# Side-chain substitutions in a minibinder against Nudix-type motif 5

## The starting design

The starting design was a helical minibinder of 74 residues, modelled against Nudix (nucleoside diphosphate linked moiety X)-type motif 5. All structures and binding effects described here were computed, and none was measured.

Target sequence: NSAADGVGIIALLKRTLHKDCVVLVKQFRPPMGCHTLEFPAGLIDDNESAETAALRELKEETGYKGEVVGVTPVTCLDPGLSNCTTNIVMVNINGDDIENINPTQQLGKISDMNNAAVMYQSIIVLSLCL

Starting design: SKSMLKAFISILKSIVKKIEDPEIAERVKKMIKEIENDGIDFESEDEDEPVPDSALMKAAKLLQFVITYIVENQ

A model of the two together, with the target as the first chain:
């Protein structure tokens, strides 16, 4: 009943006359020094449900508008590295919806406090067709 | 819910076919079958029927493992 620290999103892109695809993101992880291929994911904001966080994070990272299918109980996806907890949220994306034809990411800017340069967050959207 | 677990399993059954290593593919297929055998009646028409939390968590973690494995090794 209590929300986790964050959400991981399993999003199915469903389009007429296409195989369903799982939506993934490829992003640079500075602590790792490399790009990783992951499910879309993010922290749950204060007073935000896991469902709302999942749809918000999906839209921000991929541009897709989805609908929640369900939410798992709270789990720890990385128990050896952190105490962070996660709800896994399954989302359907209607790929035939006009809002999803040309999805536009809403990525935040990353500011470096030691200079005035603003760097854009780099997230590449991919899909794995089933 | 039962519909959510069915969705996880459907995805798993599709992506296990993408595993090139036959030993790993067979291990994943066995794990999928074990999740199905957690007392879930897939023939029932009640799609809102609760399923064990352990089954959902196992399915989600397995799915994460398989996708990560395919991406990193293939």
């Amino acid at each position: 009943n209590s929300a986790a620290d964050g959400v991981g999103i399993i999003a199915l892109l469903k389009r007429t006359l296409h195989k369903d695809c799982v939506v993934l993101v490829k992003q640079f992880r500075p602590p790792m020094g490399c790009h990783t291929l992951e499910f879309p994911a993010g922290l749950i904001d204060d007073n935000e449900s896991a469902e709302t966080a999942a749809l918000r994070e999906l839209k921000e990272e991929t541009g897709y508008k989805g609908e929640v299918v369900g939410v798992t109980p709270v789990t720890c996806l990385d128990p050896g590295l952190s105490n962070c907890t996660t709800n896994i949220v399954m989302v359907n994306i209607n790929g035939d919806d006009i809002e999803n034809i040309n999805p536009t990411q809403q990525l935040g800017k990353i500011s470096d406090m030691n200079n005035a340069a603003v760097m854009y967050q780099s997230i590449i959207v991919l899909s794995l067709c089933l | 819910s039962k519909s959510m677990l069915k969705a996880f399993i459907s995805i798993l059954k599709s992506i296990v076919k993408k595993i090139e290593d036959p030993e790993i593919a067979e291990r994943v297929k066995k794990m999928i079958k074990e999740i199905e055998n957690d007392g879930i009646d897939f023939e029932s028409e009640d799609e809102d029927e609760p399923v064990p939390d352990s089954a959902l968590m196992k399915a989600a973690k397995l799915l994460q493992f398989v996708i990560t494995y395919i991406v990193e090794n293939q």

Helices 1 and 3 of the binder lay across a largely hydrophobic surface of strands and loops. Helix 1 ran from target G70 and V71, past I10 and M90, to L128 and L130. Helix 3 extended from target T75 and L77, over I88 and F39, to L24 and L37. Each candidate was made from and compared with the current lead, initially this design.

## L63F and Q64F

In helix 3, L63 had touched target I10, and Q64 target F39. Making both phenylalanine left predicted affinity about the same. F63 added target V22 and F39, while F64 added I10, L77 and I88, so wider hydrophobic contact was evidently not enough.

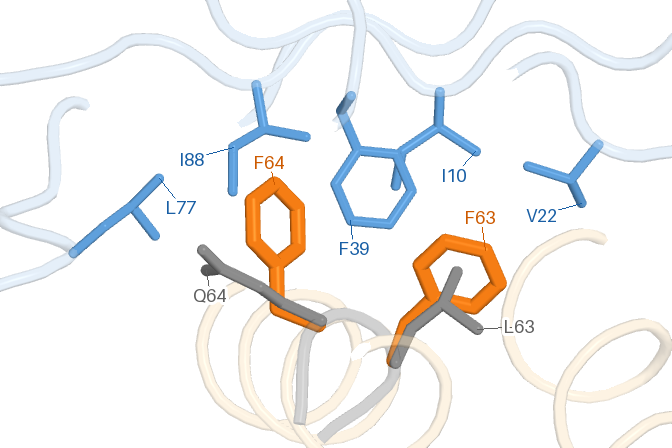
L63F and Q64F beside target I10, V22, F39, L77 and I88, with old side chains gray, new ones orange and target residues blue. Throughout, dashed lines are the polar contacts of just the one model drawn; the discussion ignores those that don't recur across predictions.

## A7E and V71I

Binder A7, in helix 1, had rested on target M90, and binder V71, in helix 3, on target L37. The calculation was indifferent to this pair. Both new residues kept those partners, suggesting room for larger side chains but little reward.

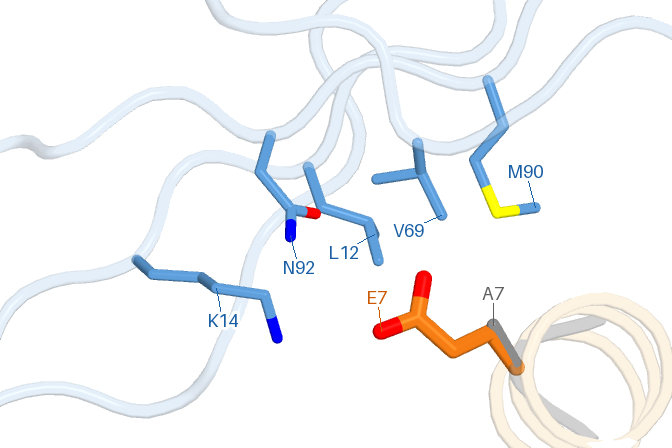
A7E near target L12, K14, V69, M90 and N92.

## I24V and A25K

Neither I24 nor A25, in helix 2, had lasting contact with the target. Predicted affinity was essentially unchanged. The replacements likewise found no partner, and binder A60 lost its contact with target I88 at no evident cost.

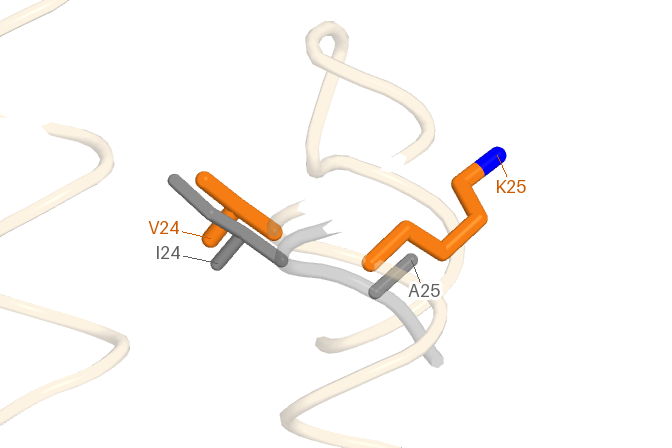
I24V and A25K, with no target residue close enough to draw.

## I15V and K61N

I15 in helix 1 had packed against target L128 and L130, and K61 in helix 3 against target L77. Shortening both neither improved nor worsened the modelled interface. V15 and N61 only grazed those residues, implying that this packing contributed little.

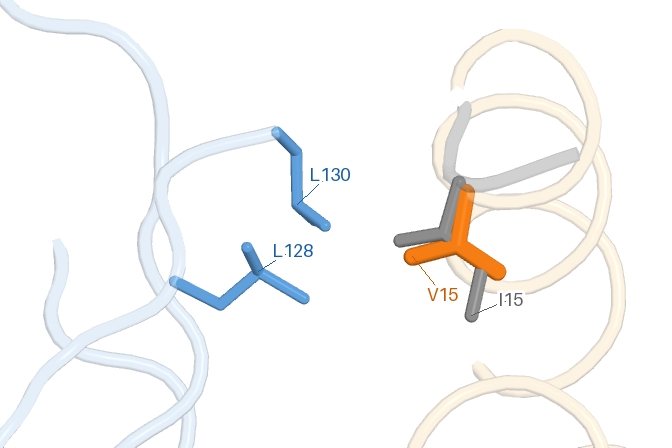
I15V beside target L128 and L130.

## L56H and I67A

In helix 3, L56 had just brushed target P73, whereas I67 had lain against target V22, L24, F39 and L128. Predicted affinity was much higher with these substitutions, and the candidate became the current lead.

H56 settled against target T72, and A67 retained only L24. New contacts formed between binder L63 and target F39, binder T68 and target L37, and binder V71 and target L24. Alanine, small and well suited to helices, may have let its neighbours sit closer, although its contribution could not be separated from that of H56.

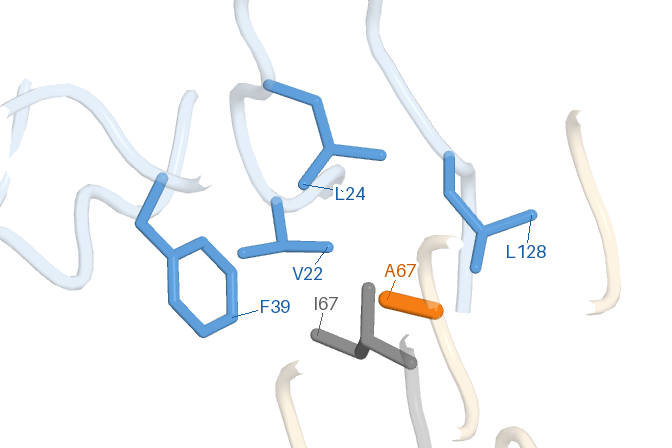
I67A among target V22, L24, F39 and L128.

## L63I and V71I

Binder L63 now touched target I10 and F39, and binder V71 touched target L24 and L37. Isoleucine at both sites was not expected to alter affinity appreciably. I63 kept only F39 and I71 only L37. Gains elsewhere, including binder S14 against target L130, may have offset these and other losses.

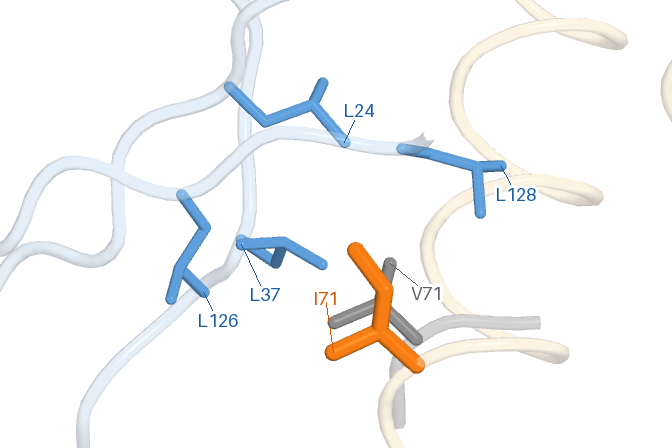
V71I near target L24, L37, L126 and L128.

## E47L and A67M

E47 lay in a binder loop without a regular partner, while A67 touched target L24. The modelled interface deteriorated sharply, and the current lead was retained. L47 remained unengaged, but M67 reached target V22, L24, F39 and L128, as isoleucine once had. Binder V71 lost target L24, and binder E72 lost target L37, suggesting that bulk at position 67 propped the end of helix 3 away.

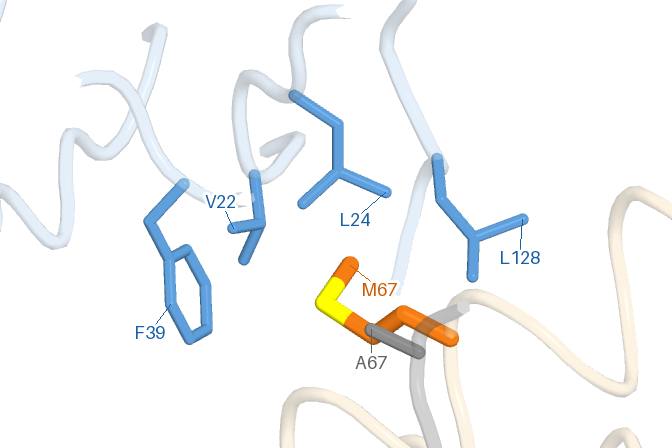
A67M among target V22, L24, F39 and L128.

## A7E and T68A

Binder A7 had contacted target M90, and T68 in helix 3 had contacted target L37. The calculation favored this candidate, which became the current lead, carrying L56H and I67A with it.

E7 and A68 kept the same partners. Elsewhere, binder M57 gained target L77 and I88, and binder K61 formed a salt bridge with target D78, though binder V71 lost target L24. Helix 3 may have shifted its seating. A7E had appeared earlier in a neutral pair, which hinted at a role for T68A, but neither substitution was tested alone.

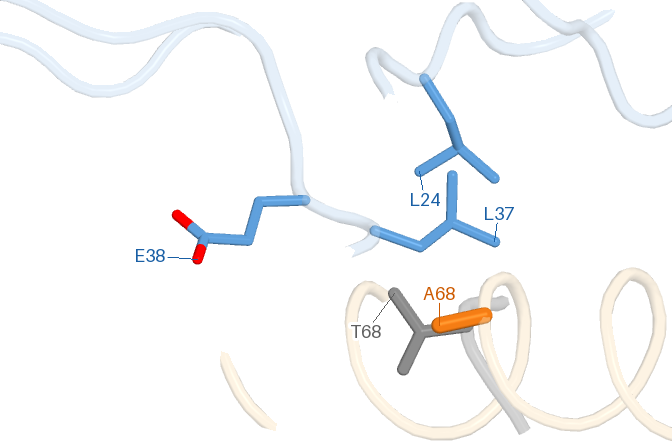
T68A beside target L24, L37 and E38.

## K18Q and E20K

K18 in helix 1 had hydrogen-bonded to the backbone of target C129 and packed against L130, close to the like charge of target K19. Binder loop residue E20 had no steady partner. Predicted affinity stayed level. Q18 preserved the hydrogen bond, perhaps trading lost packing for relief from repulsion, while K20 stayed out of the interface.

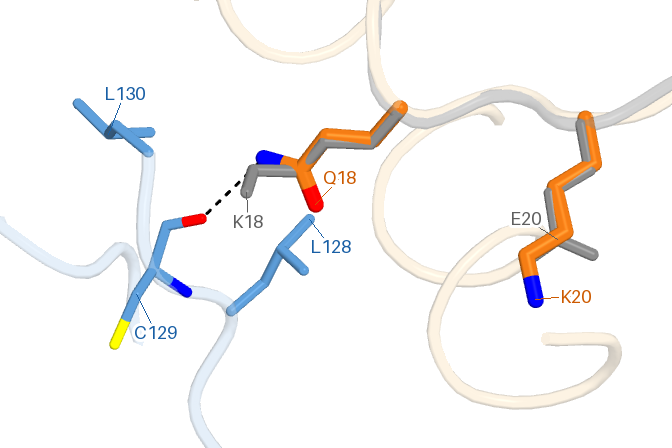
K18Q and E20K with target L128, C129 and L130.

## K13Y and I70V

K13 in helix 1 had made no persistent contact, whereas I70 in helix 3 had leaned on target L128. Together the substitutions were expected to reduce affinity and were not kept. Y13 found no partner and V70 still touched L128, but binder M57 lost target I88 and the salt bridge to target D78 disappeared. These indirect losses may explain the decline, which could not be assigned to either substitution.

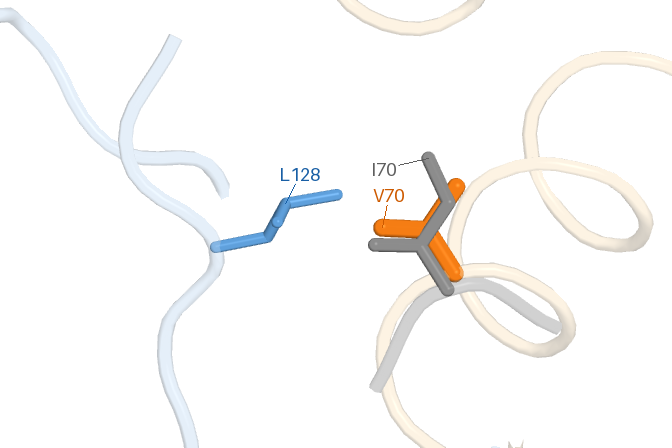
I70V beside target L128.

## F8K and V71T

F8 in helix 1 had covered target I10, T72, I88 and M90, and binder V71 had touched target L37 and L128. The calculation showed no clear preference, so the current lead stood. K8 retained I10 and M90, plausibly through its aliphatic stem, and T71 retained L37. Binder M57 exchanged target T75 and L77 for V74. The contacts did not explain why the lost packing cost so little.

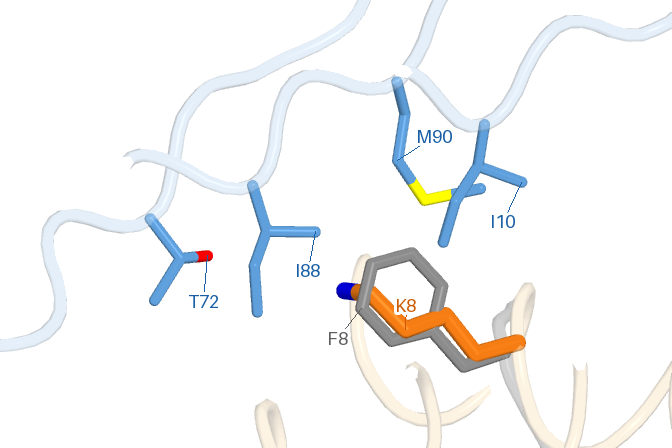
F8K against target I10, T72, I88 and M90.

## K18E and A67Y

Binder K18 had engaged target C129 and L130, and A67 target L24. Predicted affinity was lower for this candidate. E18, though opposite in charge to target K19, lost the hydrogen bond and scarcely reached L130. Y67 spread over target V22, L24, L128 and L130, while binder L63 lost target I10. Crowding at position 67 was again plausible, but the missing hydrogen bond could also have contributed.

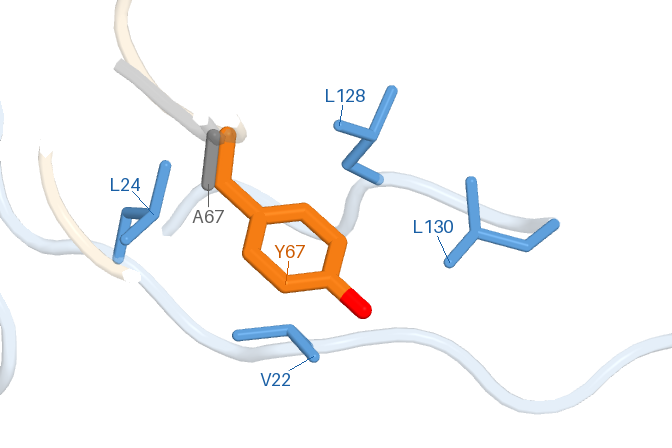
A67Y among target V22, L24, L128 and L130.

## K18R and V71L

These conservative substitutions replaced binder K18, next to target K19, C129 and L130, and binder V71, against target L37 and L128. The modelled interface held steady. R18 kept the backbone hydrogen bond without the L130 packing or the close approach to K19, and L71 kept both partners, consistent with similar chemistry doing similar work.

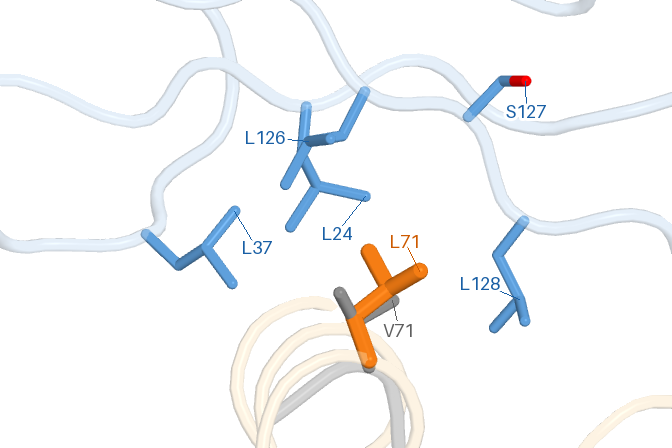
V71L near target L24, L37, L126, S127 and L128.

## A67P and E72D

In helix 3, A67 had touched target L24, and E72 target L37. The pair was strongly disfavored by the calculation, and the binder could not be placed reliably. Proline lacks the amide hydrogen needed for helical hydrogen bonding and probably distorted the helix, though the shorter aspartate may have added to the damage.

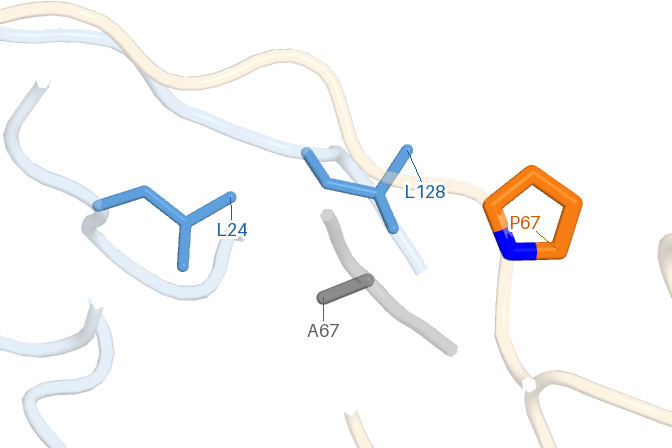
A67P laid onto the current lead's pose, beside target L24 and L128.

## M4H and P52S

M4 in helix 1 had nestled against target G70, V71, T72 and M90, while binder loop residue P52 had no stable contact. Predicted affinity was far lower, and no dependable binding geometry emerged. Polar, rigid histidine may have fitted poorly where flexible methionine had lain, or losing proline may have loosened the loop before helix 3.

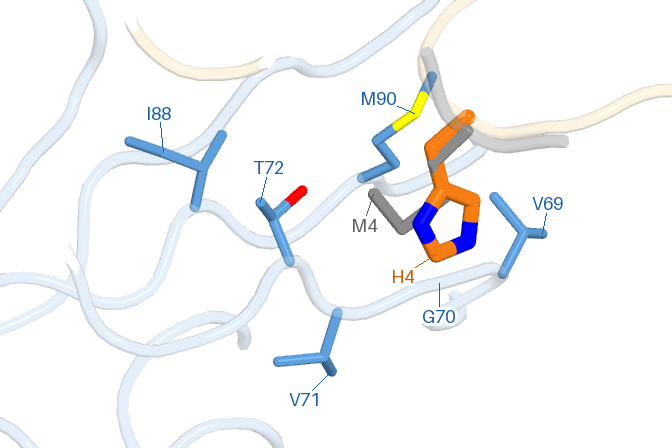
M4H near target V69, G70, V71, T72, I88 and M90.

## K18V and L63M

Binder K18 had bonded to the backbone of target C129 and touched L130, and L63 had rested on target I10 and F39. This candidate was expected to reduce affinity greatly, and its placement was too uncertain for contacts to explain why. Valine forms helices poorly and offers no side-chain hydrogen bond, but an effect of M63 could not be excluded.

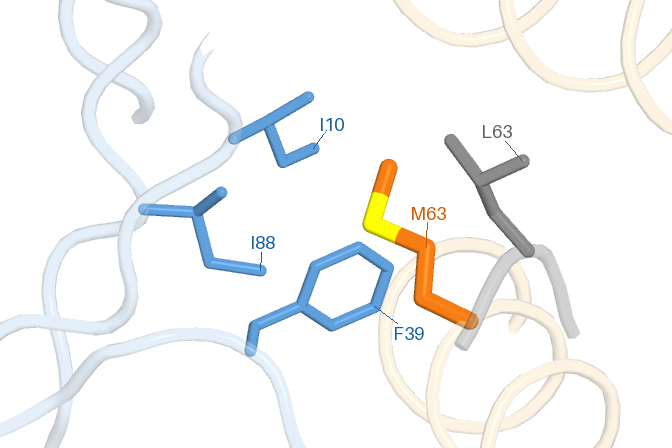
L63M beside target I10, F39 and I88.

## The final design and what the target wants

The best design overall carried A7E, L56H, I67A and T68A. Its interface was modelled with confidence, and its predicted affinity was much higher than that of the starting design.

Final design: SKSMLKEFISILKSIVKKIEDPEIAERVKKMIKEIENDGIDFESEDEDEPVPDSAHMKAAKLLQFVAAYIVENQ

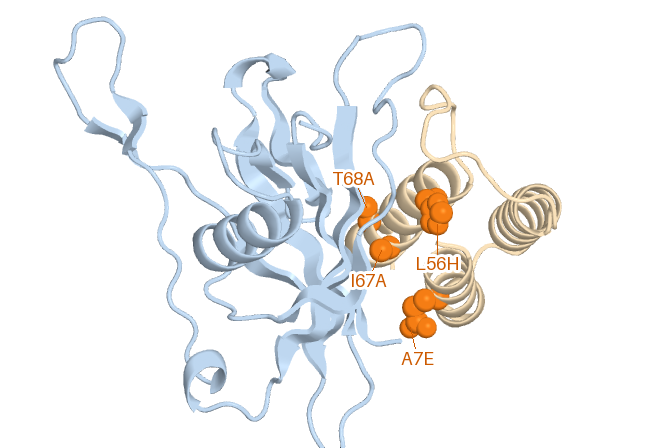
The final complex, with the target pale blue, the binder pale orange and side chains that differ from the start as orange spheres.

The predictions favored a mainly hydrophobic face on two helices. In helix 1, M4 and F8 covered the region around target M90, while I11 and I15 reached target L12, L128 and L130. In helix 3, M57, A60 and L63 covered target L77, I88, I10 and F39, and I70 and V71 met target L128 and L37. Polar binder residues completed the interface: H56 against target T72, K61 paired with target D78, and Q64 bonded to the backbone of target F39.

The clearest predicted preference, although inferred from paired substitutions, was for alanine at binder position 67, probably with another at 68. Position 18 accepted lysine, glutamine or arginine, each able to donate a hydrogen bond to target C129, and positions 8 and 71 tolerated even polar replacements. The calculation disfavored candidates with bulk or proline at 67 or without a donor at 18, as well as the pairs M4H with P52S and K13Y with I70V. Letting helix 3 seat well appeared to matter more than enlarging the contact of any one side chain.